Student: Here is a YbaB/EbfC family DNA-binding protein from Pseudonocardiaceae, with a 90-residue minibinder against it. How does the binder sit?

Target: MAEPTFGFDGARTEQELERWAAGVTAKAERYQEMQRQVTGVTGTAVSRDGVVTVVVDSGGAVTDIRFTDGIRNHTGDALSRLVSETMRTAQSRITDQVAEIMRTTVGDDPATVEAVVSNYRQRFPEPEPDQRDPRRRSREDLNDDDDFGDNPFRR

Starting design: DRRIRFSSNSFEDLFRRAERLIRRFIREARDDGDYELVEDLKEAFRDLVELFDDREDPDSGEEMFHFFVQLLDMLQKFIEIIKKFFKDRD

Tutor: Its first and third helices lie against a mostly helical target surface. Binder L14, A18, L21, L75 and I79 gather around target W20, while binder F11, F68 and L72 meet target Y31. Every structure and effect here comes from computation, not measurement.

Student: Does G61L with F86I favour or disfavour binding?

Tutor: It is predicted to favour binding and becomes the baseline. Glycine offers only a backbone hydrogen bond to target N119, whereas leucine nestles against target G59, Y120, R123 and F124. Binder I86 only grazes target L17, and binder E62 loses its salt bridge to target R123. The added nonpolar contact plausibly outweighs these losses, though neither mutation is tested alone.

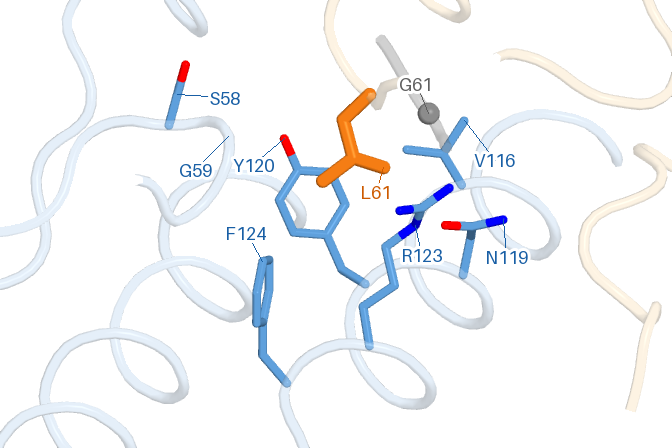
G61L near target Y120, R123 and F124, with the old side chain gray, the new one orange and target residues blue. Throughout, dashed lines are the polar contacts of just the one model drawn; some don't hold up in repeat predictions, and the text doesn't count them.

Student: Is the R20G, L21F, K83R variant worse than that baseline?

Tutor: No, it is predicted to be better, and all three carry forward. Binder F21 keeps target W20, trading target F6 for E16 and L17. Binder R83 forms a salt bridge with target E18, which lysine only brushed. Position 20 has no lasting contact either way, and binder S8 gains a hydrogen bond to target T112. Both the ring and the bridge may help.

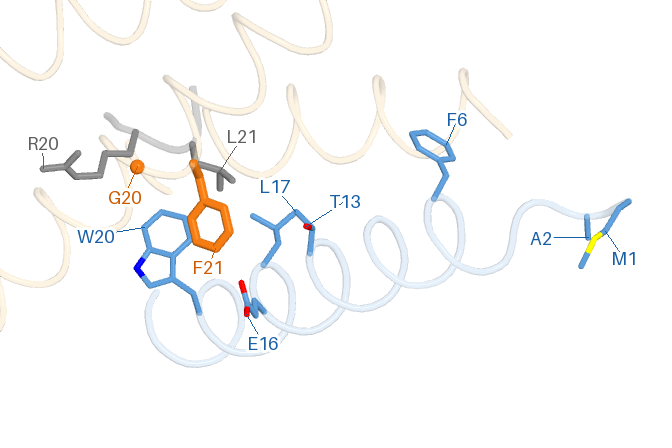
L21F and R20G, with target E16, L17 and W20.

Student: Is the D1S, R2P, S10L version a better binder?

Tutor: No, it is predicted to be far poorer. Leucine touches target K27 and Y31 but cannot make serine's hydrogen bonds to target K27 and D109, a likely cost. The binder slides and its F11 loses target K27 and Y31. Binder S1 lies free, while P2 reaches target N119 and Q122.

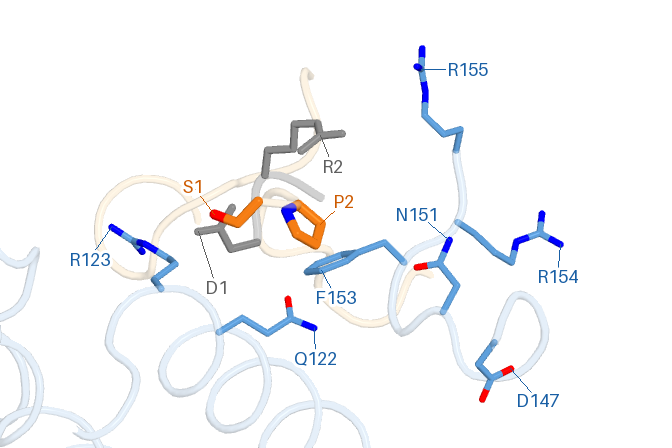
R2P and D1S near target Q122 and R123.

Student: What does D1S with D47N and I79V do to binding?

Tutor: The prediction disfavours it. The shorter valine keeps target W20 and A21 but misses V24, and binder F25 loses target T13. Positions 1 and 47 have little or no contact. Thinner packing may contribute, but the cause is not isolated.

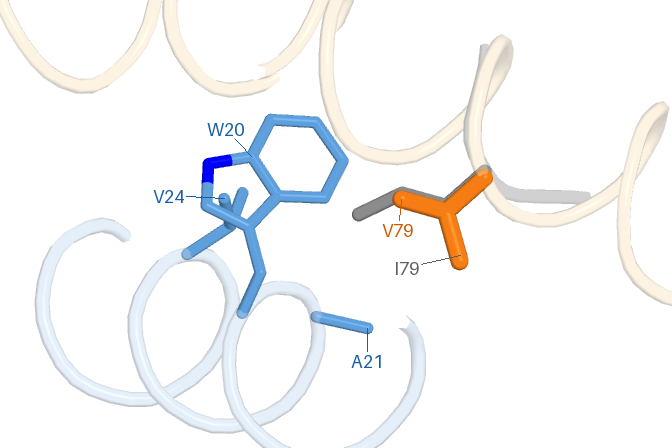
I79V with target W20, A21 and V24.

Student: Is F6L, I82E, R83V worse?

Tutor: Yes, far worse in the prediction, with no reliable placement of the binder. Binder F6 had no stable target contact, but I82 rested against target L17 and R83 paired with target E18. Putting a negative charge by that leucine while removing the salt bridge is a plausible cause.

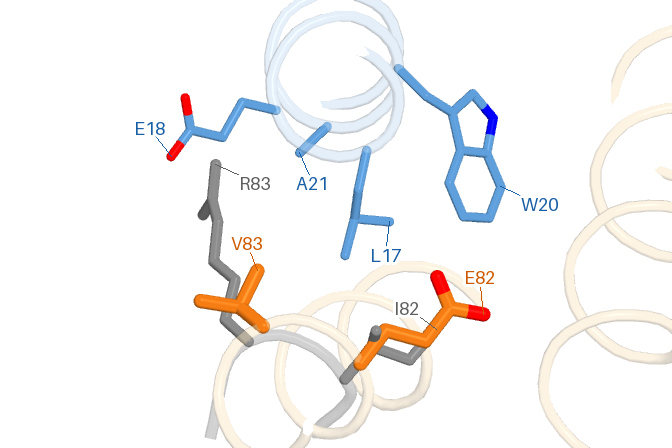
R83V and I82E with target L17, E18, W20 and A21.

Student: Does L14F with V69I make a better binder?

Tutor: No, a poorer one is predicted. Binder L14 sits against target W20 and K27; phenylalanine keeps K27 but swaps W20 for V24. Binder I69 loses valine's contacts with target Q32 and Q35. The binder moves and its L61 leaves target R123 and F124, suggesting the extra bulk fits badly.

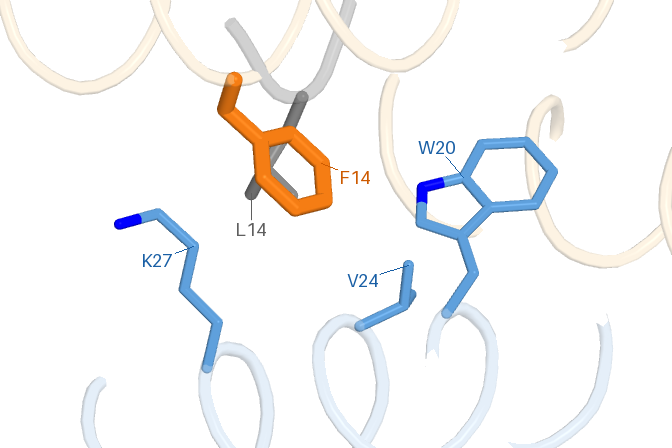
L14F with target W20, V24 and K27.

Student: How does R2D, F11M, D90R affect binding?

Tutor: It is predicted to disfavour it strongly. Binder D2 gains a backbone hydrogen bond to target N119, R90 pairs with target E14, and M11 retains target K27 and Y31. Yet the binder repositions, its S8 losing target T112 and its L61 losing target R123 and F124. The mutated residues' own contacts don't explain the drop.

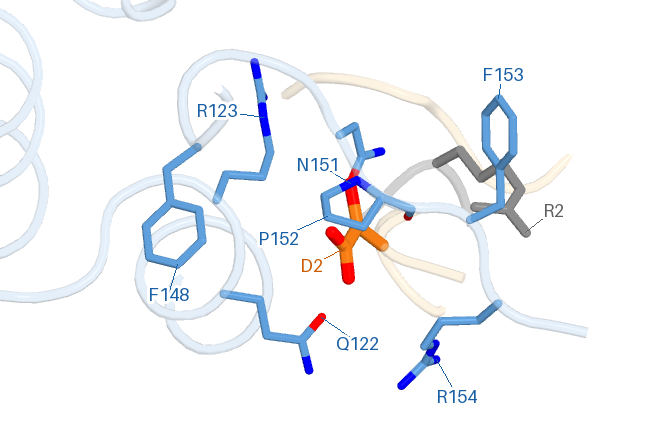
R2D near target Q122 and R123.

Student: Is L72I with I79T worse than the baseline?

Tutor: Yes, it is predicted to be far worse, and no dependable complex emerges. Binder L72 fitted against target K27, A28 and Y31, and I79 against target W20, A21 and V24. Isoleucine branches nearer the backbone and threonine is smaller and polar, so both patches may suffer.

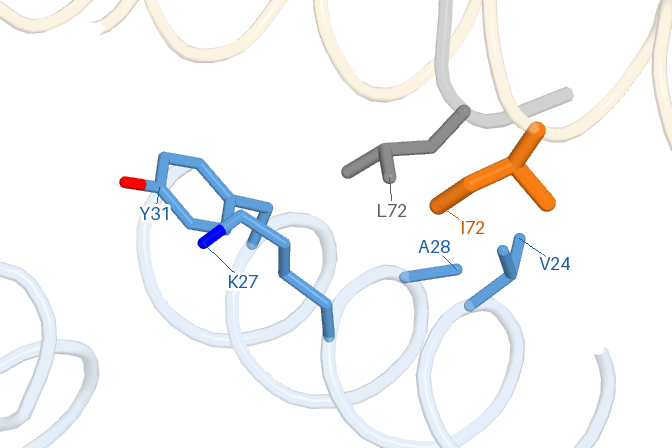
L72I laid onto the earlier design's pose, with target K27, A28 and Y31.

Student: Is the R2P, L14Y version better?

Tutor: No, its predicted binding is far poorer. Proline loses arginine's faint touch on target Q122. Tyrosine, like phenylalanine, trades target W20 for V24, and binder L61 again slips from target R123 and F124. A ring at position 14 may be too large.

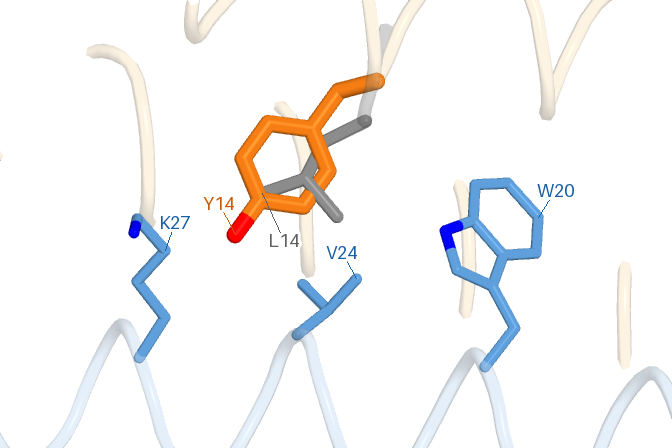
L14Y with target W20, V24 and K27.

Student: Does D1Q, F65Y, I79V favour or disfavour binding?

Tutor: Neither, by prediction, so the baseline stays. Binder F65 lies among the largely nonpolar target M34, V38, V116 and Y120; tyrosine moves to target Y31, Q32 and Q35, which may better suit its hydroxyl. Binder Q1 is free, and V79 again misses target V24, so that loss is not always costly. As the binder resettles, its I4 gains target A115 and V116, perhaps compensating.

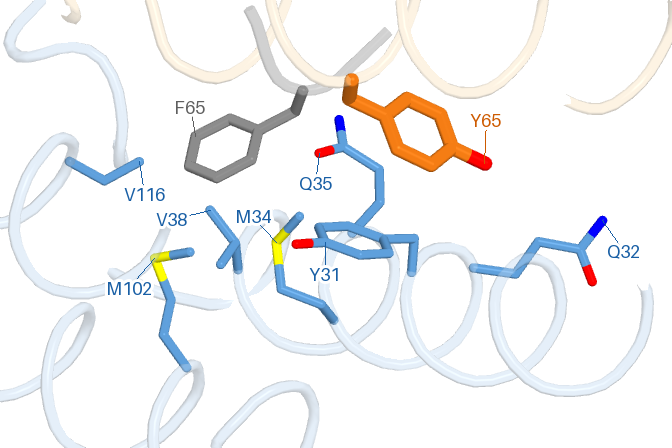
F65Y with target Y31, Q32, M34, Q35 and V38.

Student: Is A18S with L72Q worse?

Tutor: Yes, far worse as modelled. Binder S18 adds a hydrogen bond to target W20, and Q72 one to target Q32. But glutamine keeps only target A28 of leucine's partners, and the displaced binder loses hydrogen bonds to target D109 and T112. New polar contacts seem a poor exchange for that snug fit.

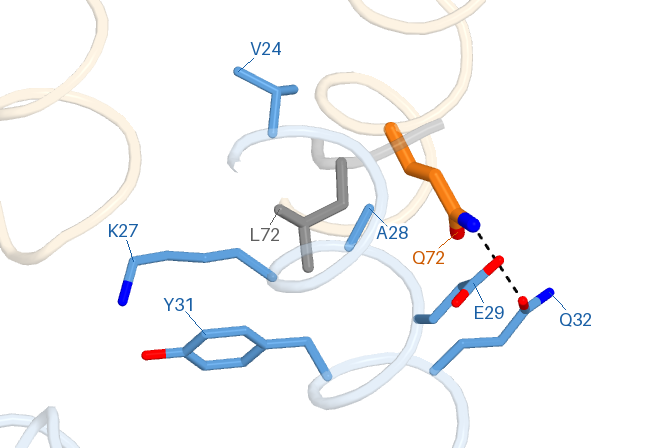
L72Q with target K27, A28, Y31 and Q32.

Student: Is R3Y with R17L a better binder?

Tutor: No, it is predicted to be much poorer. Binder R17 lies against target W20, which leucine scarcely reaches. Binder Y3 loses a faint contact with target N119, and I4 leaves it too. Arginine's long, positive side chain suits an aromatic ring, which may explain part of the loss.

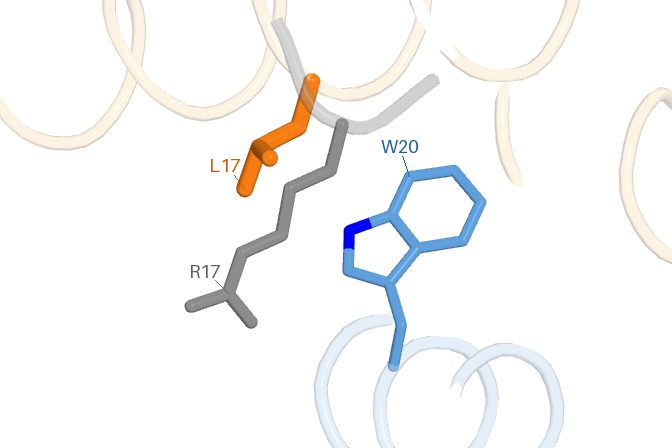
R17L with target W20.

Student: What about F25Q, D59Y, F68I?

Tutor: That is predicted to disfavour binding heavily. Binder F68 spans target Y31, T112 and V116, whereas isoleucine meets only target A28 and Y31. Binder Q25 hydrogen-bonds to target T13, and Y59 merely skims target N119. The binder shifts and its F21 loses target W20. The ring at 68 may be needed to bridge those target helices.

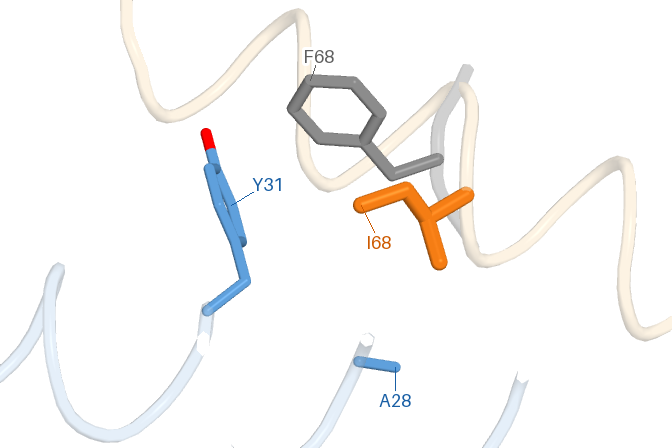
F68I with target A28 and Y31, the old binder laid onto the new pose.

Student: Is L75H with I79D worse?

Tutor: Yes, it is predicted to be worse, and the binder docks differently. Histidine keeps target W20 and adds L17 and A21. Aspartate abandons target W20, A21 and V24 and ends up near the like-charged target E14. A nonpolar patch probably has little to offer an acid.

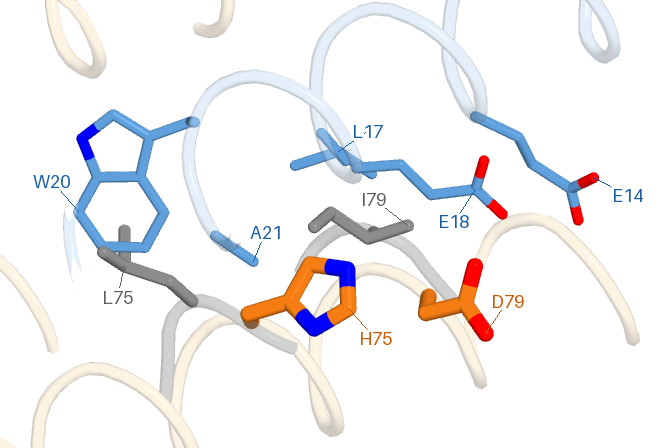
L75H and I79D with target E14, L17, W20 and A21, the old binder laid onto the new pose.

Student: Is the I22A, D90R version better?

Tutor: Yes, it is predicted to be better and becomes the baseline. Neither position holds a lasting target contact before or after, and binder I4 loses target N119, so contacts don't explain the gain. D90R also appeared in a much poorer candidate, so it is no guarantee.

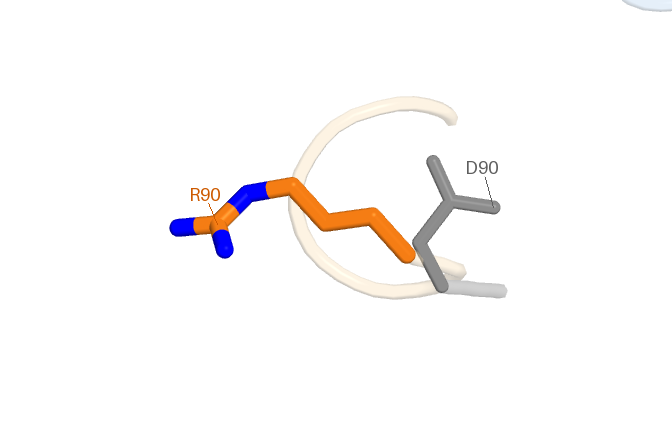
D90R, with no target residue close enough to draw.

Student: Does L14F with R17P favour binding?

Tutor: No, the prediction disfavours it. Binder F14 keeps target K27 but again loses W20. Binder P17 still touches target W20, though proline tends to distort helices. The binder moves, its S10 losing target K27 and its F11 losing target Y31.

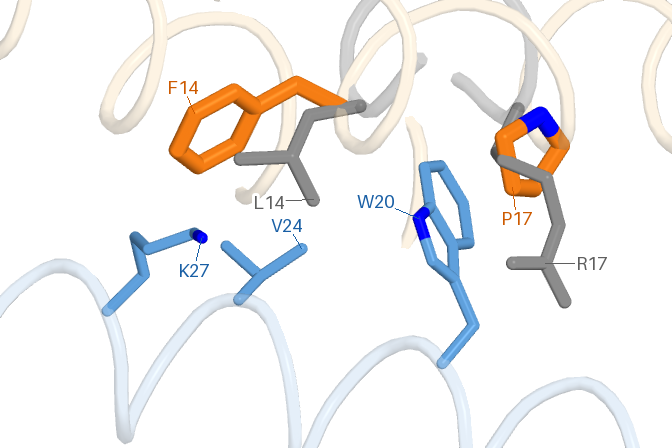
L14F and R17P with target W20, V24 and K27.

Student: Which design comes out best?

Tutor: The one carrying R20G, L21F, I22A, G61L, K83R, F86I and D90R. It is predicted to bind far better than the start, with a confidently modelled interface.

Final design: DRRIRFSSNSFEDLFRRAEGFARRFIREARDDGDYELVEDLKEAFRDLVELFDDREDPDSLEEMFHFFVQLLDMLQKFIEIIRKFIKDRR

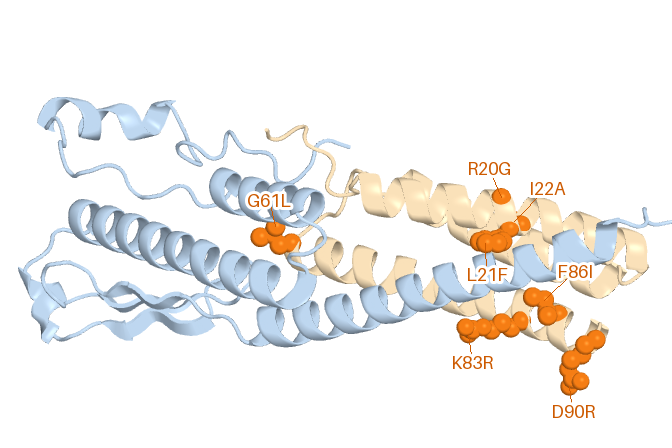
The final complex, with the target pale blue, the binder pale orange and side chains that differ from the start as orange spheres.

Student: What does this target want from a binder?

Tutor: The predictions favour a long, mostly nonpolar face, though grouped mutations make each position's role an inference. Around target W20, they favour binder L14, R17, A18, F21, L75 and I79, with I82 against target L17. Around target Y31, they favour binder F11, F68 and L72. Further along, leucine at 61 covers target Y120 and F124, beside an aromatic residue at 65. Polar support comes from binder S8 with target T112, binder S10 with target K27 and D109, and binder R83 with target E18.

They disfavour candidates with rings at binder position 14, leucine at 10, leucine or proline at 17, isoleucine at 68 or 72, or polar or acidic side chains at 72, 79 and 82. A new hydrogen bond or salt bridge seems worth little when the surrounding fit is lost.